Student: The target is the copper chaperone PCu(A)C from Cereibacter changlensis: MRLVLFCLALLSTPALAEEHHHLAEAGGLRVLHAWTAATTGREADVFLRIENRGDEEAMLTGASVAEAGRVEIVGFGFQEGAEVWTRLPSLPIPAKITIELEPHSLALRLKDIGEPLEAGQHLDMVLEFGATRLPVEVEVGPAGATSHSHAGHDH

The starting design is a 75-residue minibinder: MPLSVRRRLPDPVAPYVHPARRRLRGRDFVVYALADGGEVTFFFTGASFLSDEDRERTADEVYPELLEVLRRRAQ

The two are predicted to dock like this:
């Protein structure tokens, strides 16, 4: 009996690529857990974690996504005692520091959204660190979500 | 609500964010001082180990740095 089956080739590569949906890297920069909430409105906030593992400050200067007319970097603040979000032209990220863009702190605000964002959808966003472009996949969670949930149900 | 500290500015300014790298009890973190109009808000991202007292003290340490930066930008 001389039945020899050849081992399967590396057809598993596409599955390994899918494991990177929530992680993006460029040089010393890593972006993780990008998410937003489903909405029928024309604005939505994208939240994520940025790790600067490099030796120099990184400057987040912008972002773009096909689903929105523009993306703004916004910071949570106060004016005359009222809570407001303020547009920032850039966000500096010191060397060897991890930051969180999260509700009531910092966000990437999508503006002029063309079509509703639906739970379960993924958006292809590009973050701009000066001349460096970093593609990031954004997960759209349930409407009203206030945190990233990778495996659970929202309430 | 995120944990933040507020201070008033002597003069109103256009929106500006100042990062301040700090180290406390062997841990590095960043404080973002967001100046807009006559107020500044200090955010302590990635620094849940800080007490309320730590945040207030850190804001007081960063505040004069922010004022110096704002003064230079106005020139």
């Amino acid at each position: 009996m001389r039945l020899v089956l050849f081992c399967l080739a590396l057809l598993s590569t596409p599955a390994l690529a899918e494991e990177h949906h929530h992680l993006a890297e460029a040089g010393g920069l890593r972006v993780l857990h990008a998410w937003t909430a489903a909405t029928t409105g024309r604005e939505a906030d994208v939240f994520l974690r940025i790790e600067n593992r490099g030796d120099e400050e990184a400057m987040l200067t912008g972002a773009s996504v096909a689903e929105a007319g523009r993306v703004e970097i916004v910071g949570f603040g106060f004016q005359e005692g009222a809570e407001v979000w303020t547009r920032l032209p850039s966000l500096p990220i010191p060397a060897k520091i991890t930051i969180e863009l999260e509700p009531h702190s910092l966000a990437l605000r999508l503006k002029d959204i063309g079509e509703p964002l639906e739970a379960g959808q993924h958006l292809d966003m590009v973050l701009e660190f000066g001349a460096t472009r970093l593609p990031v996949e954004v997960e759209v969670g349930p409407a009203g979500a206030t945190s990233h949930s990778h495996a659970g149900h929202d309430h | 609500m995120p944990l933040s500290v507020r201070r008033r500015l002597p003069d109103p300014v256009a929106p500006y964010v100042h990062p301040a790298r700090r180290r406390l009890r062997g841990r590095d973190f960043v404080v973002y001082a967001l100046a807009d109009g006559g107020e500044v808000t200090f955010f302590f991202t990635g620094a849940s180990f800080l007490s309320d007292e730590d945040r207030e003290r850190t804001a007081d340490e960063v505040y004069p740095e922010l004022l110096e930066v704002l003064r230079r930008r106005a020139q």

Where do they meet?

Tutor: The binder's strands lie against a largely nonpolar target surface that includes F76, F78, L88, P92, I99 and L106. Every change we discuss is in the binder, and every residue numbered 75 or higher is the target's. All structures and outcomes are computed, with no lab measurement behind them.

Student: True or false: D28E weakens binding.

Tutor: False, it is predicted to strengthen it, so this mutant becomes the current lead. Either acid, on strand 3, only grazes target I97. The pose shifts, bringing binder F43 against G75 and L88, and V17 against P89, while a few other contacts lapse. The local contacts don't explain the gain.

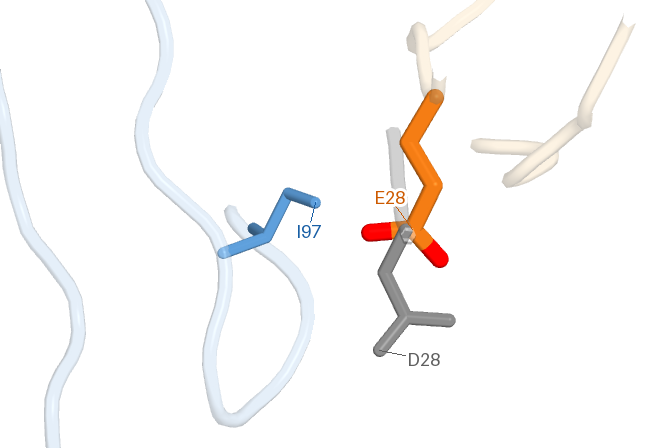
D28E beside target I97, with the old side chain gray, the new one orange and target residues blue. Each close-up shows one of several predicted models, with close polar atoms joined by dashes; only those that persist from model to model count as bonds in the text.

Student: Is S4T a gain, a loss or neutral?

Tutor: A large predicted loss. This loop serine brushes target F76, G77 and F78, whereas threonine brushes F78 and H104. The pose moves, and the new F43–L88 and V17–P89 contacts disappear. Perhaps a branched side chain fits poorly here.

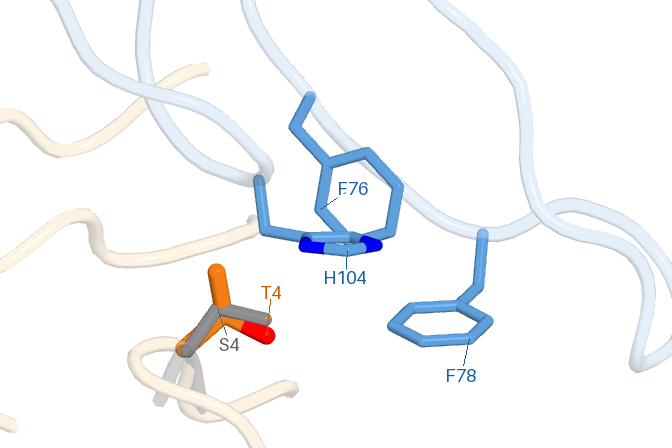
S4T near target F76, F78 and H104, with the old binder laid onto the new pose.

Student: Does P19Q/F43L give the target a stronger partner than the current lead?

Tutor: No, a far weaker one in the model. On strand 2, glutamine keeps proline's contact with target P92 but loses P94. On strand 4, leucine trades phenylalanine's hold on G75, F76, T86 and L88 for S105 and L106. The pose shifts, and either change could be responsible.

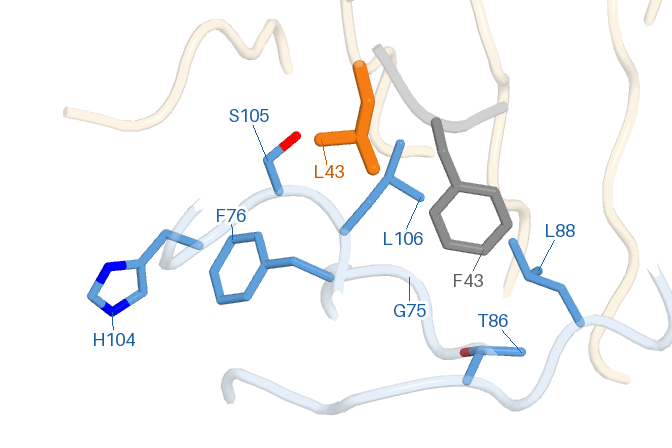
F43L among target G75, F76, T86, L88, S105 and L106.

Student: Does F43E undermine what the current lead does well?

Tutor: Yes, severely, by the prediction, and no reliable pose emerges. A charged carboxylate is probably a poor substitute for a ring nestled against target F76 and L88.

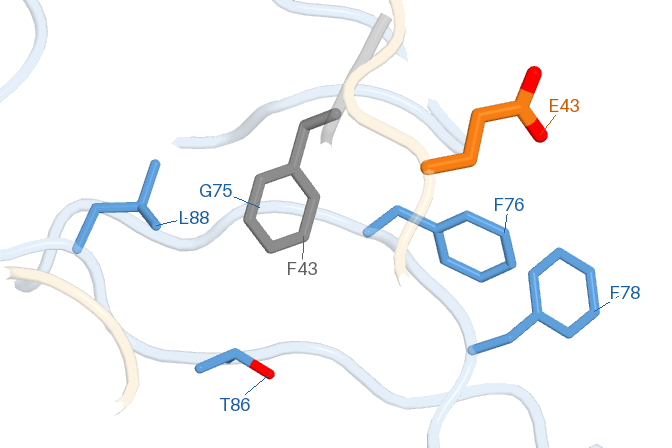
F43E with target G75, F76, T86 and L88.

Student: Would P15Y bind any differently?

Tutor: Yes, it is predicted to bind more weakly. Both residues touch target P89 from this loop, but with tyrosine present, binder V17 loses its own contact with P89. Proline's rigidity may help position the neighboring strand.

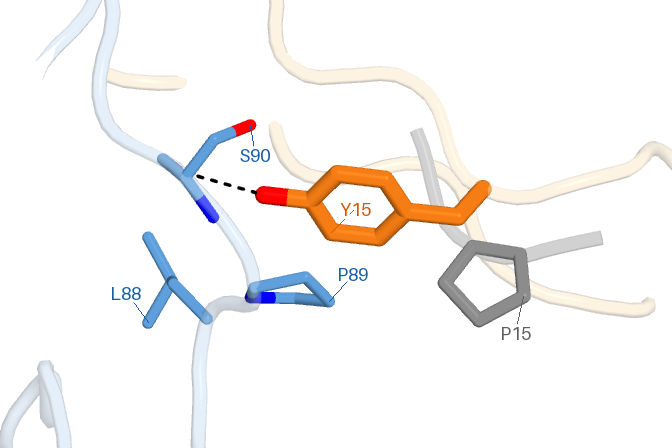
P15Y beside target L88, P89 and S90.

Student: Should I expect P15M/Y32P to boost binding?

Tutor: No, expect a steep decline. Y32, on strand 3, rests against target L91, P92, I99 and L106 and hydrogen-bonds to the P92 backbone. In a different pose, proline merely skims L88 and S90, while methionine at 15 leaves P89 for I99 and E100. Proline removes the ring and tends to disrupt strands, though the two changes aren't separated.

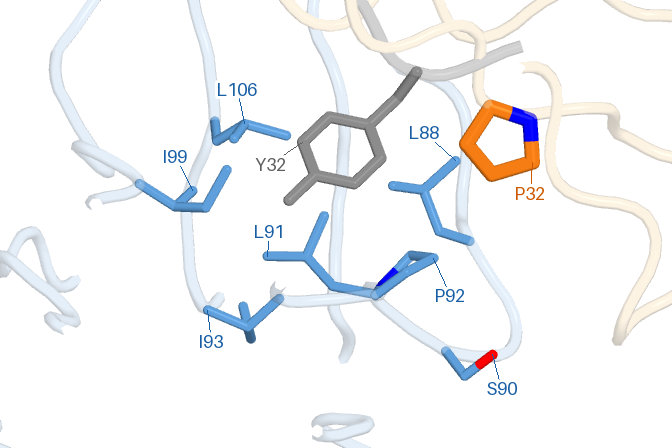
Y32P with target L88, S90, L91, P92, I99 and L106.

Student: True or false: L34H/T45V makes a weaker binder.

Tutor: False, it makes a stronger one in the model, and both changes join the current lead. On strand 3, histidine settles against target L88, which leucine only grazed. On strand 4, valine gives up threonine's hydrogen bond to the E100 backbone, keeps L106 and adds I99. An all-carbon side chain plausibly suits those neighbors, but neither change can claim the credit alone.

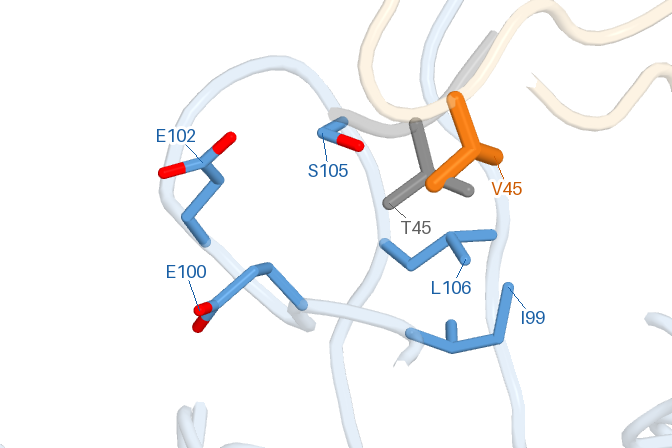
T45V near target I99, E100 and L106.

Student: Gain, loss or neutral for R21T/V30D?

Tutor: A heavy predicted loss, with no dependable pose. In the current lead, R21 on strand 2 lies along target P94 and I97 and hydrogen-bonds to the A95 backbone, while V30 on strand 3 touches I99. Threonine may be too short, or aspartate may put a charge against nonpolar surface, or both.

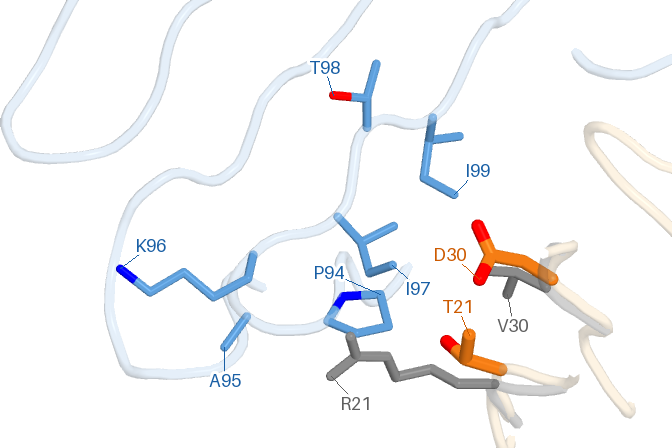
R21T/V30D laid onto the earlier design's pose, near target P94, A95, I97 and I99.

Student: Is S4L/V17F a stronger partner for the target?

Tutor: No, a much weaker one by the prediction, and its placement is uncertain. Leucine cannot replace the hydroxyl of S4, which in the current lead hydrogen-bonds to the target's F78 backbone. V17, on strand 2, fits against P89 and P92, where phenylalanine may be too bulky. Either could do the damage.

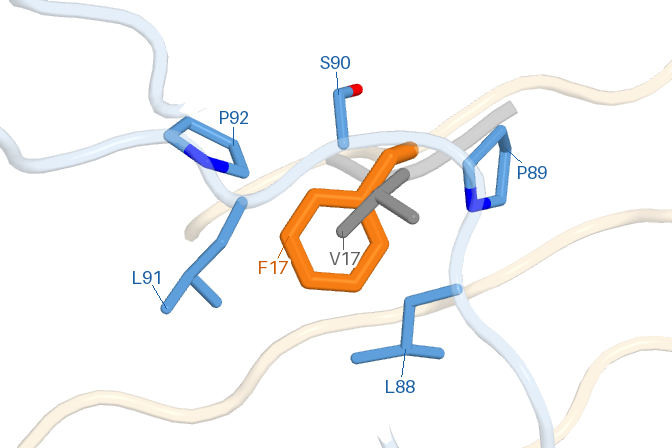
V17F beside target L88, P89 and P92.

Student: Does L3D/Y32A undermine the current lead?

Tutor: Yes, predicted binding falls sharply, leaving no trustworthy pose. L3, in a loop, hardly reaches target F78, whereas alanine at 32 removes the ring and hydroxyl that engage the patch around P92. I suspect Y32A, but it isn't tested alone.

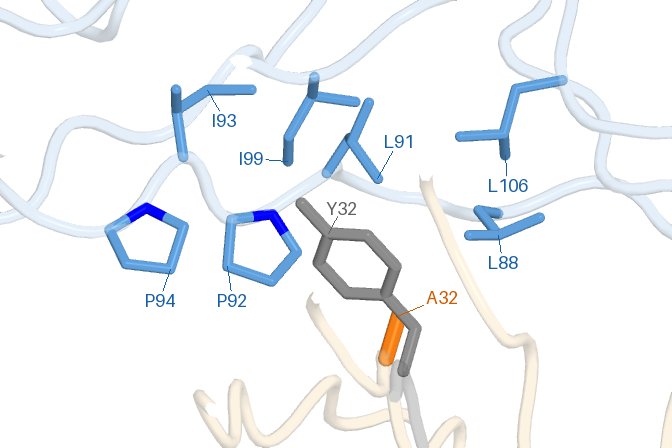
Y32A with target L91, P92, I99 and L106.

Student: Would P2A/R21Q bind any differently?

Tutor: No, essentially the same in the model, so the current lead stays. P2, in the N-terminal loop, only brushes target F78, and alanine has no lasting contact. Glutamine at 21 still lies along P94 and I97 but drops the bond to A95, suggesting that neither this bond nor arginine's charge is essential.

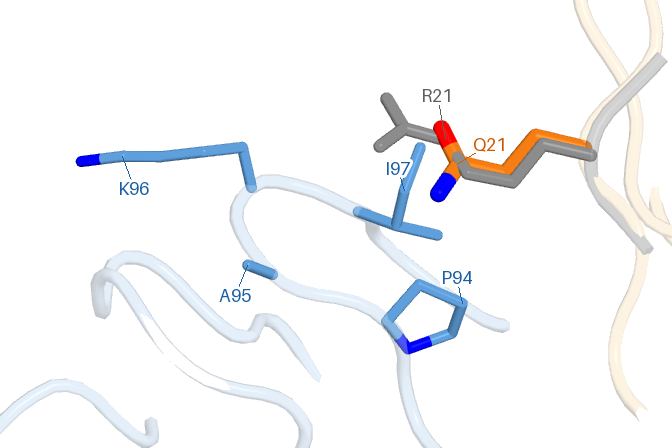
R21Q near target P94, A95 and I97.

Student: Should I expect a boost from V17L?

Tutor: No, expect a large decline. Leucine keeps target P92 but exchanges P89 for L88 and L91. Elsewhere, binder R6 loses Q79 and R21 loses P94. The longer side chain may disturb how the binder sits, which would also fit the mutant carrying V17F.

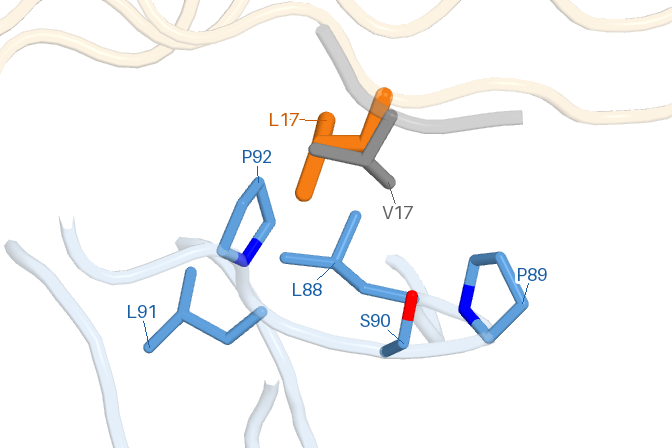
V17L among target L88, P89, L91 and P92.

Student: True or false: H34F weakens binding.

Tutor: False, predicted binding strengthens, and this becomes the current lead. Histidine contacts target L88, while phenylalanine spans T86, L88 and P89. The larger, less polar ring probably covers this patch better. Binder P15 loses P89, but M1 gains H104, S4 pairs its backbone with that of F78, and R6 hydrogen-bonds to Q79.

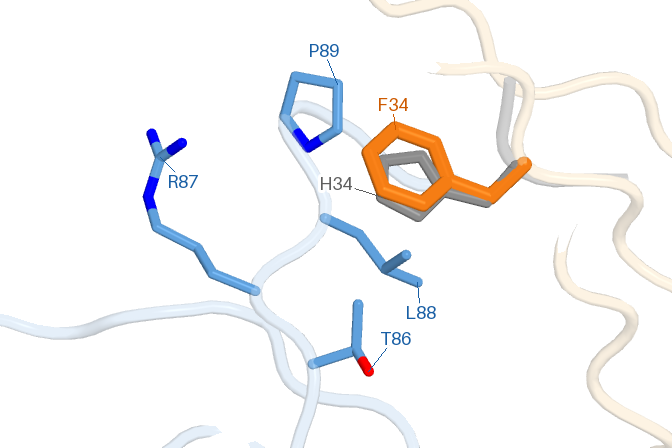
H34F against target T86, L88 and P89.

Student: How would you label F43Q: gain, loss or neutral?

Tutor: A large predicted loss. Glutamine keeps target G75 and F76 but lets go of T86 and L88. Binder M1 also loses F78 and H104, and the S4 backbone pairing goes. With even an uncharged replacement faring so poorly, the broad nonpolar ring itself seems to matter.

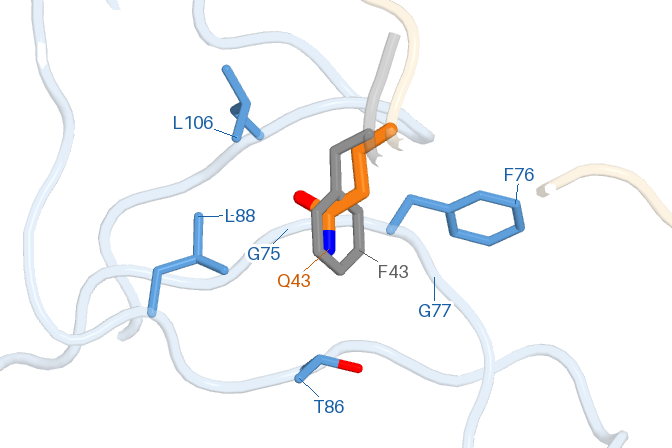
F43Q with target G75, F76, T86 and L88.

Student: Does Y32W/L66F offer the target a stronger partner?

Tutor: No, a far weaker one in the model. Tryptophan keeps tyrosine's partners and its bond to the target's P92 backbone, and helix position 66 has no persistent target contact either way. However, binder V30 and V45 both lose I99, and the S4 backbone pairing is lost. The bigger ring may crowd its neighbors, or L66F may disturb the fold.

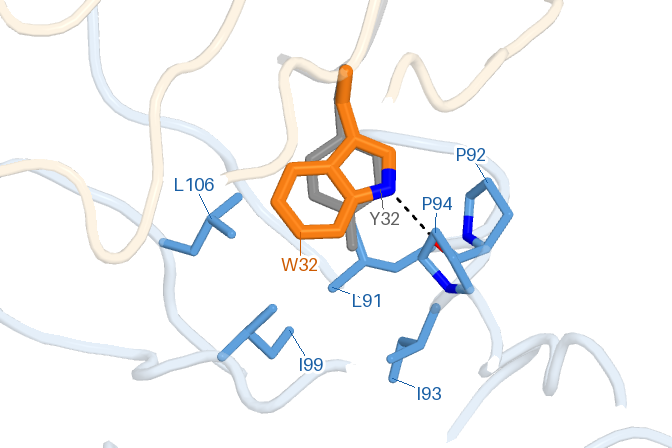
Y32W among target L91, P92, I99 and L106.

Student: Does M1F undermine the current lead?

Tutor: No, it is predicted to keep pace, and it isn't carried forward. Both side chains lie against target F76, F78 and H104, so this loop position appears to accept either large nonpolar residue.

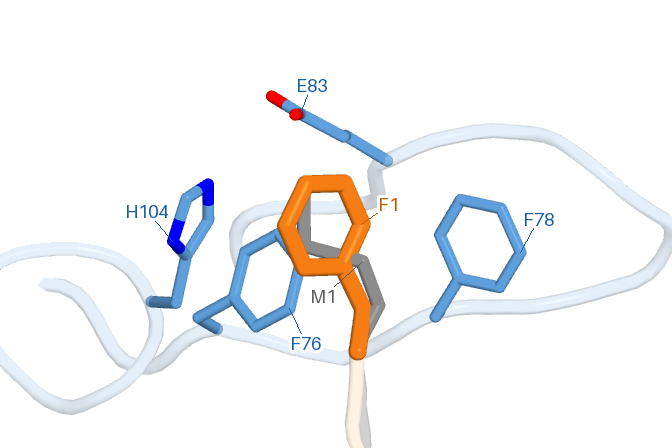
M1F beside target F76, F78 and H104.

Student: Which design is best overall?

Tutor: The one carrying D28E/L34F/T45V, which has a confidently modelled interface and far better predicted binding than the start: MPLSVRRRLPDPVAPYVHPARRRLRGREFVVYAFADGGEVTFFFVGASFLSDEDRERTADEVYPELLEVLRRRAQ

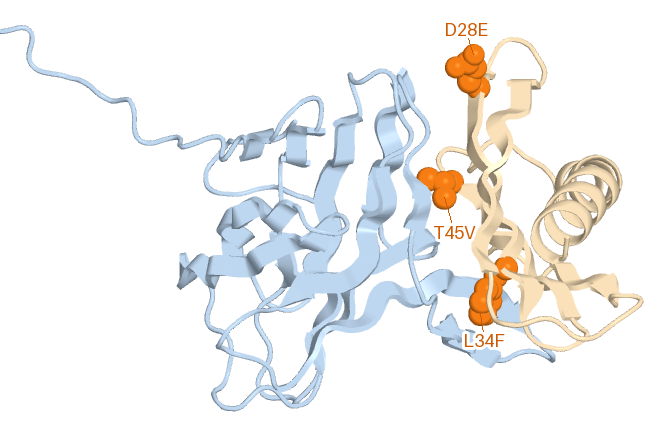
The final complex, with the target pale blue, the binder pale orange and side chains that differ from the start as orange spheres.

Student: So what does this target want from a binder?

Tutor: The predictions favor closely fitted nonpolar side chains on the binder's strands. They favor phenylalanine at 43 against target G75, F76, T86 and L88, and another at 34 over T86, L88 and P89. Tyrosine at 32 covers L91, P92, I99 and L106 and bonds to the P92 backbone, though its replacements all come paired with other changes. Compact valines suit 17, against P89 and P92, and apparently 30 and 45, beside I99.

Around that core, the predictions favor serine at 4 by the F78 backbone, proline at 15 and, for unclear reasons, glutamate at 28. Position 1 accepts methionine or phenylalanine, and 21 seems to accept arginine or glutamine. Avoid polar or charged residues at 43, extra bulk at 4 and 17, and probably any departure from tyrosine at 32.